# Side-chain replacements in a minibinder against 6-carboxy-5,6,7,8-tetrahydropterin synthase

The target is 6-carboxy-5,6,7,8-tetrahydropterin synthase from Acidobacteriota.

Target sequence: MPYRVTVTARFEAAHNLIDYAGGPEPLHGHSYRVEAVLENEKLQQYDLAVDFLTAKNTLETIANELDYRYINDHPDFAGRNTSAENIARWFAERLDSSGALGWTRVAEVTVREGPENRATYVSPRKS

Starting binder sequence: GFAEELEELREIFALAGEGNPEAYEEIYRRLEELLPEVERAIEDMEAGNEDGDIDKPDRELRDFEKLKRLLERLLEIVEERMAQ

Folding the sequences together gives this model.
């Protein structure tokens, strides 16, 4: 798809991995940064692939579910670790199912836990 | 201000990174010291009186209320871990 648009959001949250190297990880928190890459084959109204404001507001609404929360308490993470990989996948799935982005596809989501570490979920192509 | 309380929380989280059971006692102590500071800030903003910038408090008040909620939950989690 020839057009890509990137929007970002931030949230502050606590978490720990519950199945990690001999037991639960200690509690810790991050200033998370989320980057969503959206793609479209065509430009839409006003020659935009997607409206930045709509995309950013949608991403921020999803991030607000985790903002100042213990992520492990969120029901969508029941039975899975709150790794950056799983959080990135969660954002991608929530963006895709939101209905707010119209025909725009979520290509990938990257979650940063700090300056050094990030994980990216690349959305599978439908066949 | 809010930036100072958020920085204190980040320092508390850095202590947790060691995986040391003794770290939870220090984390608990610092959370227990931080929570009253956040509560005081909320009370001052809700009074809406001589506390300065009343015209922007809706967003800042919400941020402090979110932080209070998180601190209360973190205290519960830490207490459970210390009891094990």
């Amino acid at each position: 798809m020839p057009y890509r648009v990137t929007v970002t959001a931030r949230f502050e949250a606590a978490h720990n991995l519950i199945d990690y190297a001999g037991g639960p990880e200690p509690l810790h928190g991050h200033s998370y940064r989320v980057e969503a890459v959206l793609e479209n084959e065509k430009l839409q109204q006003y020659d935009l692939a997607v409206d930045f404001l709509t995309a950013k507001n949608t991403l921020e609404t999803i991030a607000n579910e985790l903002d100042y929360r213990y992520i492990n308490d969120h029901p969508d993470f029941a039975g899975r670790n709150t790794s950056a990989e799983n959080i990135a996948r969660w954002f991608a799935e929530r963006l895709d199912s939101s209905g707010a982005l119209g025909w725009t596809r979520v290509a990938e989501v990257t979650v940063r836990e700090g300056p050094e570490n990030r994980a990216t979920y690349v959305s599978p192509r439908k066949s | 201000g809010f930036a100072e309380e958020l920085e204190e929380l980040r320092e508390i989280f850095a202590l947790a990174g060691e995986g040391n059971p003794e770290a939870y006692e220090e984390i608990y102590r610092r959370l227990e010291e931080l929570l009253p500071e956040v509560e005081r800030a909320i009370e001052d903003m809700e009074a809406g009186n001589e506390d300065g910038d009343i015209d922007k408090p809706d967003r800042e008040l919400r941020d402090f209320e979110k932080l209070k909620r998180l601190l209360e939950r973190l205290l519960e989690i830490v207490e459970e871990r210390m009891a094990q």

All structures are computer models, and all effects on binding are predicted from them rather than measured.

## 1. Isoleucine 77 to alanine

Binder Ile77, in helix 3, rests against target Tyr70. With alanine here, predicted binding is reduced, and the starting design remains the baseline. The mutant cannot be placed reliably on the target, so its contacts are unknown. A methyl group is probably too small to cover the tyrosine ring.

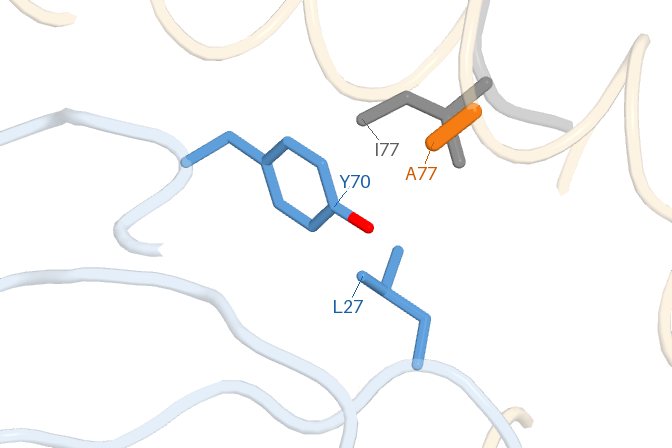
Isoleucine 77 (old side chain, gray) to alanine (new, orange), with target Leu27 and Tyr70 in blue. Dashes in these pictures mark polar contacts in a single prediction; the description keeps to bonds found in a majority of the models.

## 2. Leucine 70 to phenylalanine

Leu70, in binder helix 3, touches target Tyr68 and Arg69. The phenylalanine mutant comes out ahead in the prediction and becomes the baseline. Its ring keeps those contacts and reaches target Ala13 and Ala14, apparently filling space that leucine leaves open. Binder Ile77 also gains target Leu27, and binder Arg81 bonds to the target Glu25 backbone, while binder Phe13 and Leu74 lose target His28 and Leu27, respectively.

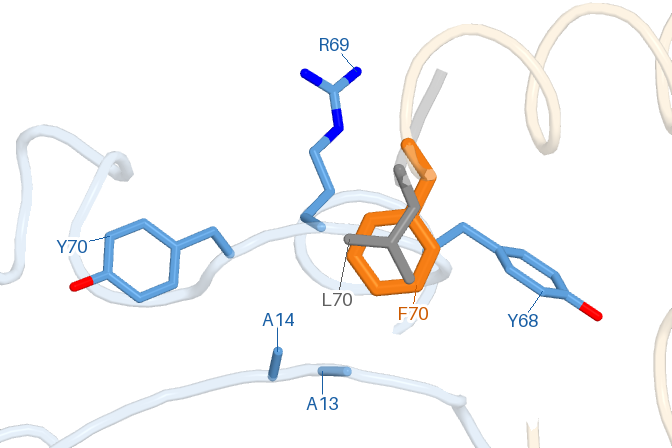
Leucine 70 to phenylalanine, among target Ala13, Ala14, Tyr68 and Arg69.

## 3. Arginine 81 to alanine

Binder Arg81, late in helix 3, hydrogen-bonds to target Asn16 and the backbone of target Glu25. Predicted binding is essentially unchanged with alanine, and the baseline keeps arginine. Ala81 makes no lasting contact, and binder Leu6 and Leu67 slip off target Tyr68. The arginine's bonds may be worth little because water competes for the same groups.

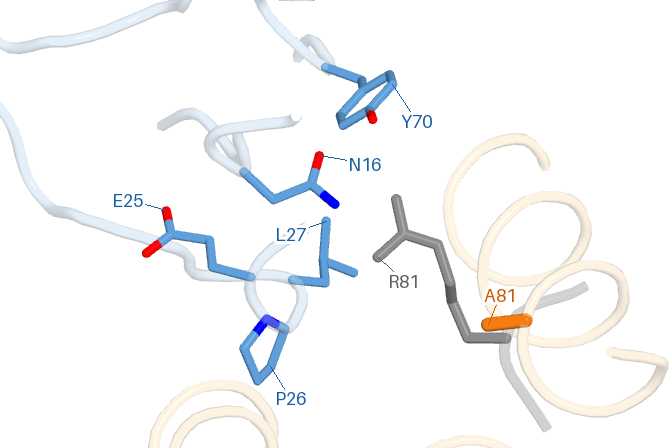
Arginine 81 to alanine, near target Asn16, Glu25 and Pro26.

## 4. Phenylalanine 13 to tryptophan

In binder helix 1, Phe13 lies against target Ala14 and Gly29. The modelled interface improves with tryptophan, which is carried forward. The indole keeps these partners and adds target His28, while binder Leu74 regains target Leu27. Broader coverage of this stretch of the target is a plausible source of the gain.

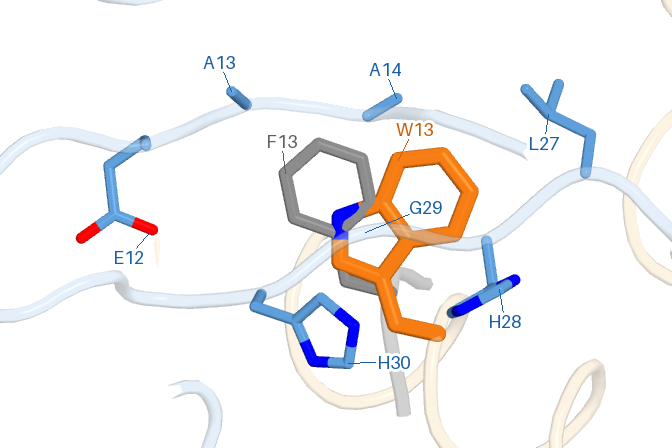
Phenylalanine 13 to tryptophan, with target Ala14, Leu27, His28 and Gly29.

## 5. Isoleucine 77 to arginine

Binder Ile77 now contacts target Leu27 as well as Tyr70. Arginine greatly reduces predicted binding and is not kept. Modelling yields no dependable bound arrangement. Taken with the alanine mutant, this suggests that the site needs nonpolar bulk, which a long, charged side chain supplies poorly.

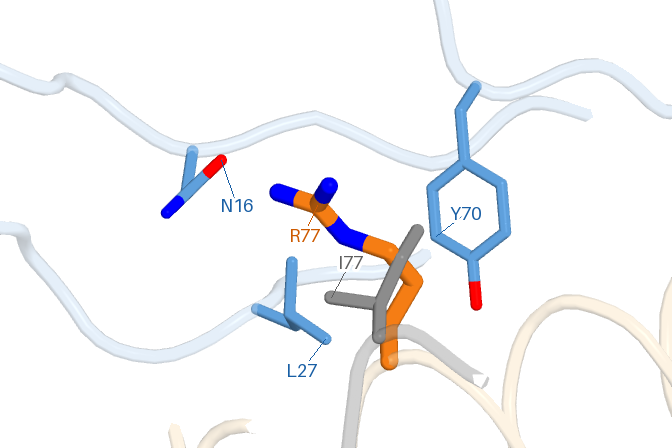
Isoleucine 77 to arginine, beside target Asn16, Leu27 and Tyr70.

## 6. Leucine 67 to arginine

Leu67, in binder helix 3, sits against target Tyr68. The arginine mutant comes out far behind in the prediction, so leucine stays. Arg67 still touches the tyrosine, and binder Lys66 gains a hydrogen bond to target Asn64, but binder Leu6 and Ala16 lose target Glu12 and His28, respectively. A charge among the nonpolar residues around the tyrosine may be costly to bury and may displace helix 1.

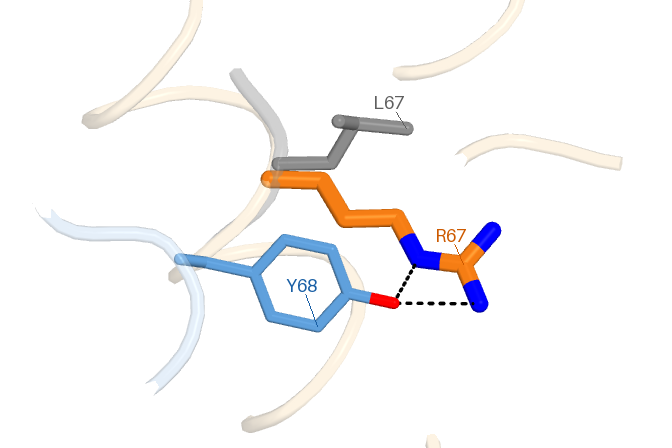
Leucine 67 to arginine, next to target Tyr68.

## 7. Lysine 66 to tyrosine

Binder Lys66, in helix 3, forms a salt bridge with target Asp67 and lies along target Tyr68. With tyrosine, the modelled interface deteriorates sharply, and the baseline stands. No trustworthy placement of the mutant emerges. Loss of the charge pair is a likely cause, although the rigid ring may also fit badly.

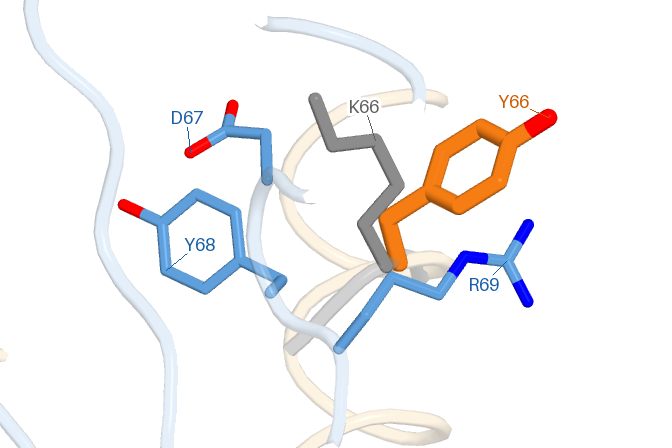
Lysine 66 to tyrosine, superimposed on the baseline pose, with target Asp67, Tyr68 and Arg69.

## 8. Leucine 74 to phenylalanine

Leu74, in binder helix 3, touches target Leu27. Predicted binding is strongly reduced by phenylalanine, and leucine is retained. The ring still meets Leu27, but binder Trp13 shifts from target Ala14 and His28 to Ala13 and His30. Binder Ala16 also loses target His28, while binder Lys66 bonds to target Asn64. The extra bulk seems to disturb neighbouring packing without finding a new partner.

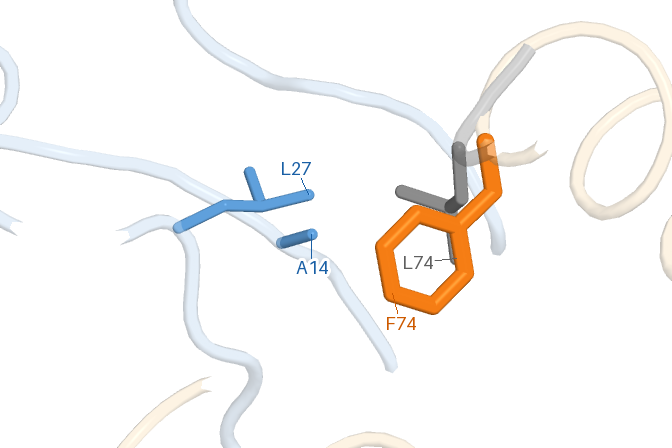
Leucine 74 to phenylalanine, with target Ala14 and Leu27.

## 9. Alanine 16 to methionine

Binder Ala16, in helix 1, contacts target His28. Predicted binding is improved with methionine, which joins the baseline. Met16 spans target Leu27 and His28, suggesting that a flexible nonpolar chain follows this surface well, although binder Leu74 loses Leu27. Binder Trp13 leaves target His28, touches target Ala13 and hydrogen-bonds to target Glu12, and binder Leu9 reaches target Tyr68.

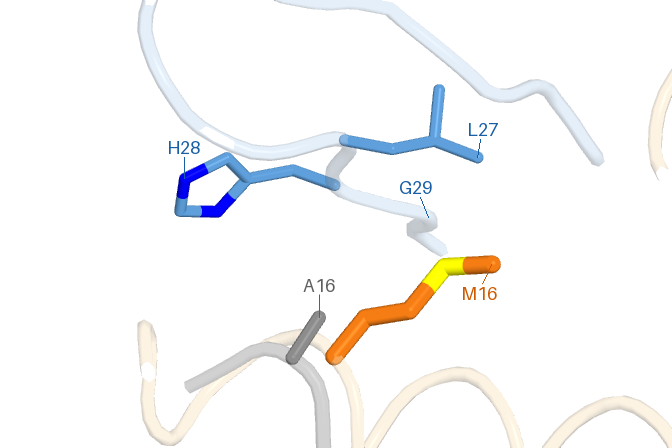
Alanine 16 to methionine, alongside target Leu27, His28 and Gly29.

## 10. Phenylalanine 2 to tryptophan

Phe2, at the start of binder helix 1, leans on target Tyr68. The tryptophan mutant falls behind in the prediction and is set aside. Trp2 touches the same tyrosine and nothing new, while binder Trp13 loses target Ala14. Accommodating the larger ring may nudge the helix out of position.

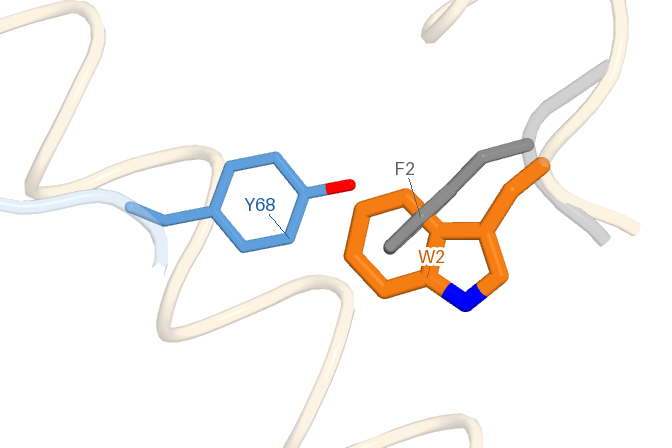
Phenylalanine 2 to tryptophan, beside target Tyr68.

## 11. Tryptophan 13 to phenylalanine

Binder Trp13 now hydrogen-bonds to target Glu12 and contacts target Ala13, Ala14, Gly29 and His30. On restoring phenylalanine, the modelled interface improves, giving a new baseline. Phe13 touches only Gly29 and His30, so the contacts alone do not explain the gain. Tryptophan's earlier advantage may have depended on reaching target His28, which it ceases to do once binder Met16 is present. The preferred residue at a position can thus change with its neighbours.

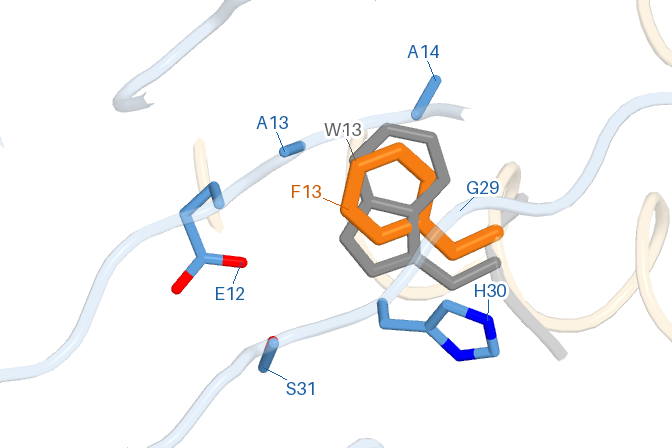
Tryptophan 13 to phenylalanine, among target Glu12, Ala13, Ala14, Gly29 and His30.

## 12. Leucine 9 to glutamate

Binder Leu9, in helix 1, adjoins target Tyr68. Glutamate greatly reduces predicted binding and is discarded. Glu9 still reaches the tyrosine but puts negative charge near target Glu12. Binder Arg10 loses its salt bridge to that glutamate and its hydrogen bond to target Ser31, and binder Arg81 loses target Asn16. Charge repulsion probably unsettles these polar contacts.

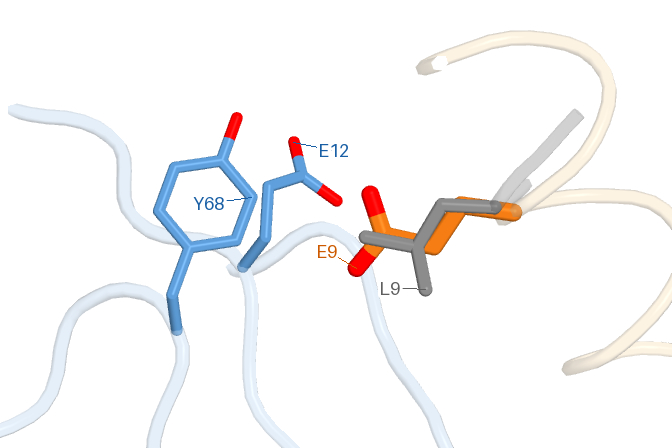
Leucine 9 to glutamate, with target Glu12 and Tyr68.

## 13. Phenylalanine 13 to leucine

Binder Phe13 covers target Gly29 and His30. With leucine, the modelled interface deteriorates severely, so phenylalanine remains. Leu13 touches target Glu12 and Gly29 but not His30. Binder Arg10 settles against target Glu12 and loses its bond to target Ser31, while binder Met16 gains target Gly29. A flat ring likely suits the exposed glycine backbone and adjacent histidine better than a branched chain does.

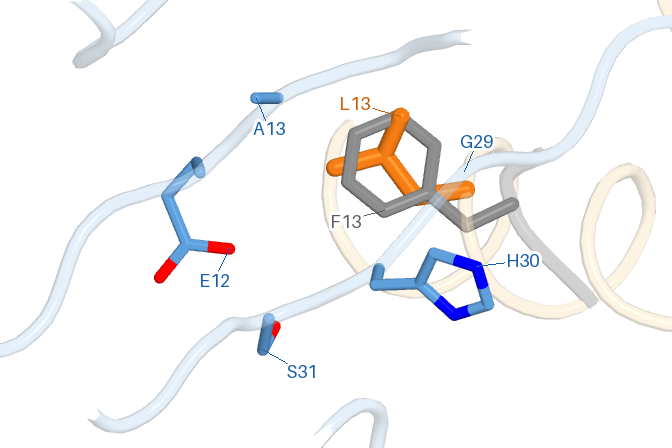
Phenylalanine 13 to leucine, near target Glu12, Gly29, His30 and Ser31.

## 14. Phenylalanine 13 to valine and arginine 81 to phenylalanine

In the baseline, binder Phe13 meets target Gly29 and His30, and binder Arg81 bonds to target Asn16 and the Glu25 backbone. The double mutant comes out far behind in the prediction, and neither replacement is kept.

Val13 retains the ring's partners, while Phe81 trades hydrogen bonding for packing against target Glu25 and Pro26. Binder Met16 and Pro21 gain target Gly29 and Pro26, respectively, but binder Phe2, Leu6 and Arg10 lose their respective contacts with target Tyr68, Glu12 and Ser31. Removing the ring at position 13 is a plausible cause, given the leucine mutant, but the two effects cannot be separated.

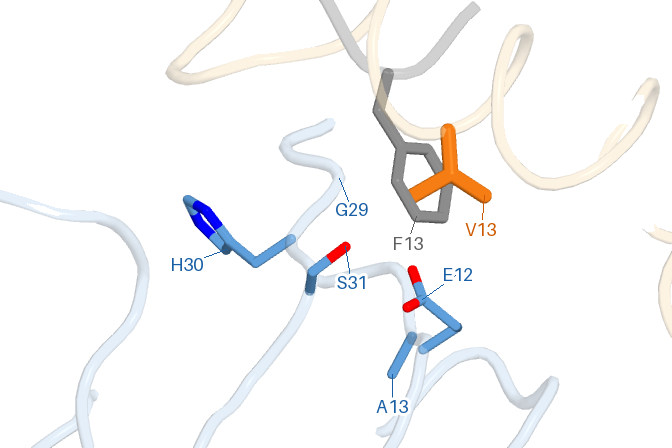
Phenylalanine 13 to valine, with target Glu12, Gly29, His30 and Ser31.

## 15. Arginine 81 to alanine in the current baseline

With Met16 now in the binder, its Arg81 bonds as before to target Asn16 and the Glu25 backbone. Alanine again leaves predicted binding about the same, and the baseline is unaltered. Ala81 has no persistent partner, which supports the inference that these hydrogen bonds contribute little.

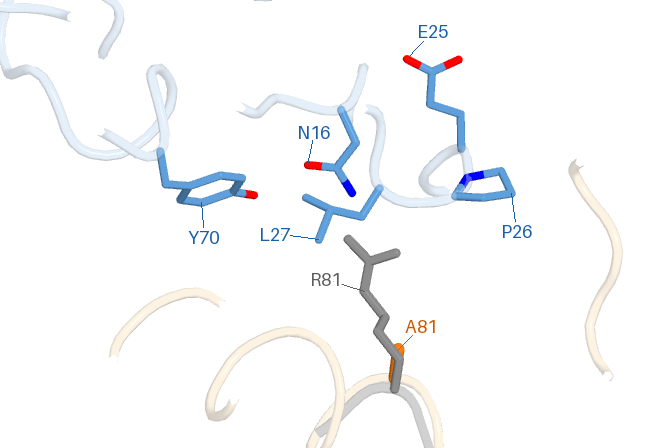
Arginine 81 to alanine, beside target Asn16, Glu25 and Pro26.

## 16. Glycine 17 to asparagine and glutamate 72 to lysine

Neither Gly17 in binder helix 1 nor Glu72 in binder helix 3 touches the target consistently. With the two replacements together, predicted binding is improved, and both are carried forward. Asn17 lies against target His28 and hydrogen-bonds to the target Gly29 backbone, whereas Lys72 finds no stable partner. Binder Arg69 gains packing against target Arg69, and binder Arg81 against target Pro24. Asparagine offers the more direct explanation, but an electrostatic contribution from lysine cannot be excluded.

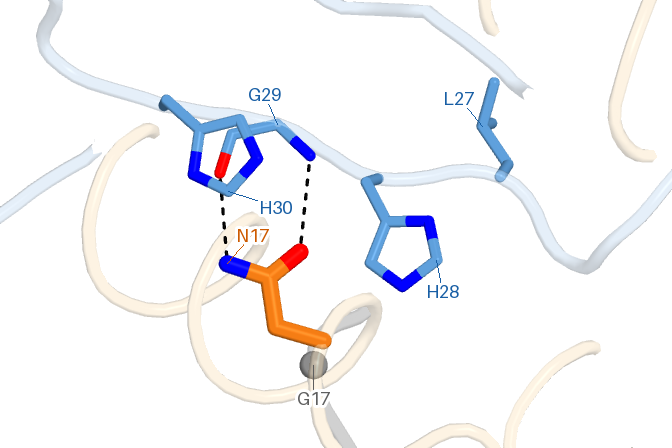
Glycine 17 to asparagine, with target Leu27, His28, Gly29 and His30.

## 17. Arginine 10 to tyrosine

Binder Arg10, in helix 1, makes a salt bridge with target Glu12 and a hydrogen bond with target Ser31. The tyrosine mutant comes out roughly level in the prediction, and arginine stays. Tyr10 hydrogen-bonds to Glu12 and rests on it and Ser31, which may compensate for the lost charge pair.

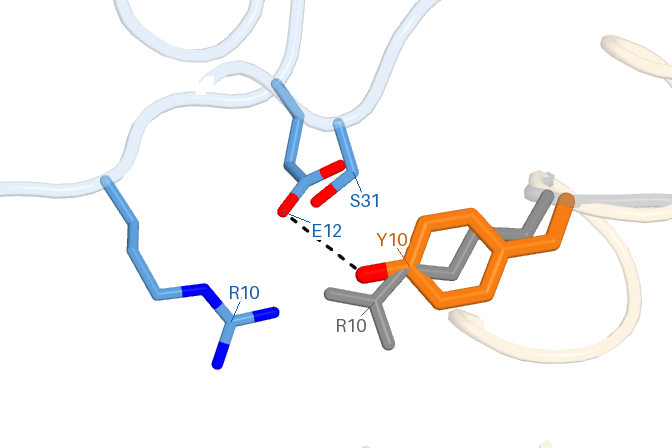
Binder arginine 10 to tyrosine, with the target's own Arg10, Glu12 and Ser31.

## The best design and what the target wants

The best design is mutant 16, which comes out far ahead of the starting binder in the prediction and has a confidently modelled interface. It differs from the start by Met16, Asn17, Phe70 and Lys72.

Final binder sequence: GFAEELEELREIFALMNEGNPEAYEEIYRRLEELLPEVERAIEDMEAGNEDGDIDKPDRELRDFEKLKRFLKRLLEIVEERMAQ

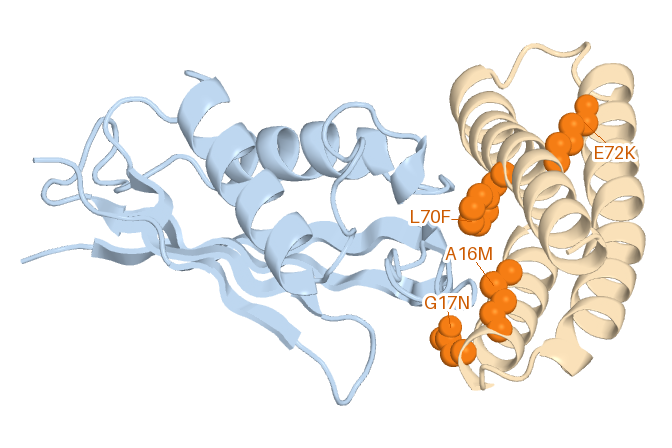
The final complex, with the target pale blue, the binder pale orange and side chains that differ from the start as orange spheres.

The predictions favor a largely nonpolar face on binder helices 1 and 3. Binder Phe2, Leu6, Leu9 and Leu67 gather around target Tyr68, and an aromatic ring at binder position 70 links that patch to target Ala13 and Ala14. Binder position 77 favors a substantial aliphatic side chain against target Leu27 and Tyr70, and position 16 a long, flexible one over target Leu27 and His28. Binder position 13 favors an aromatic ring over target Gly29 and His30, with phenylalanine preferred once Met16 is present.

Among polar contacts, the predictions favor keeping binder Lys66 opposite target Asp67. They also favor binder Asn17 at the target Gly29 backbone, though it is tested only together with Lys72. Binder position 10 accepts arginine or tyrosine as a partner for target Glu12, and position 81 tolerates alanine.

The predictions argue against arginine at binder positions 67 and 77, glutamate at 9, tyrosine at 66, alanine at 77 and an aliphatic residue at 13. They also disfavor added bulk at binder positions 2 and 74, where the larger side chains reach no new target residue.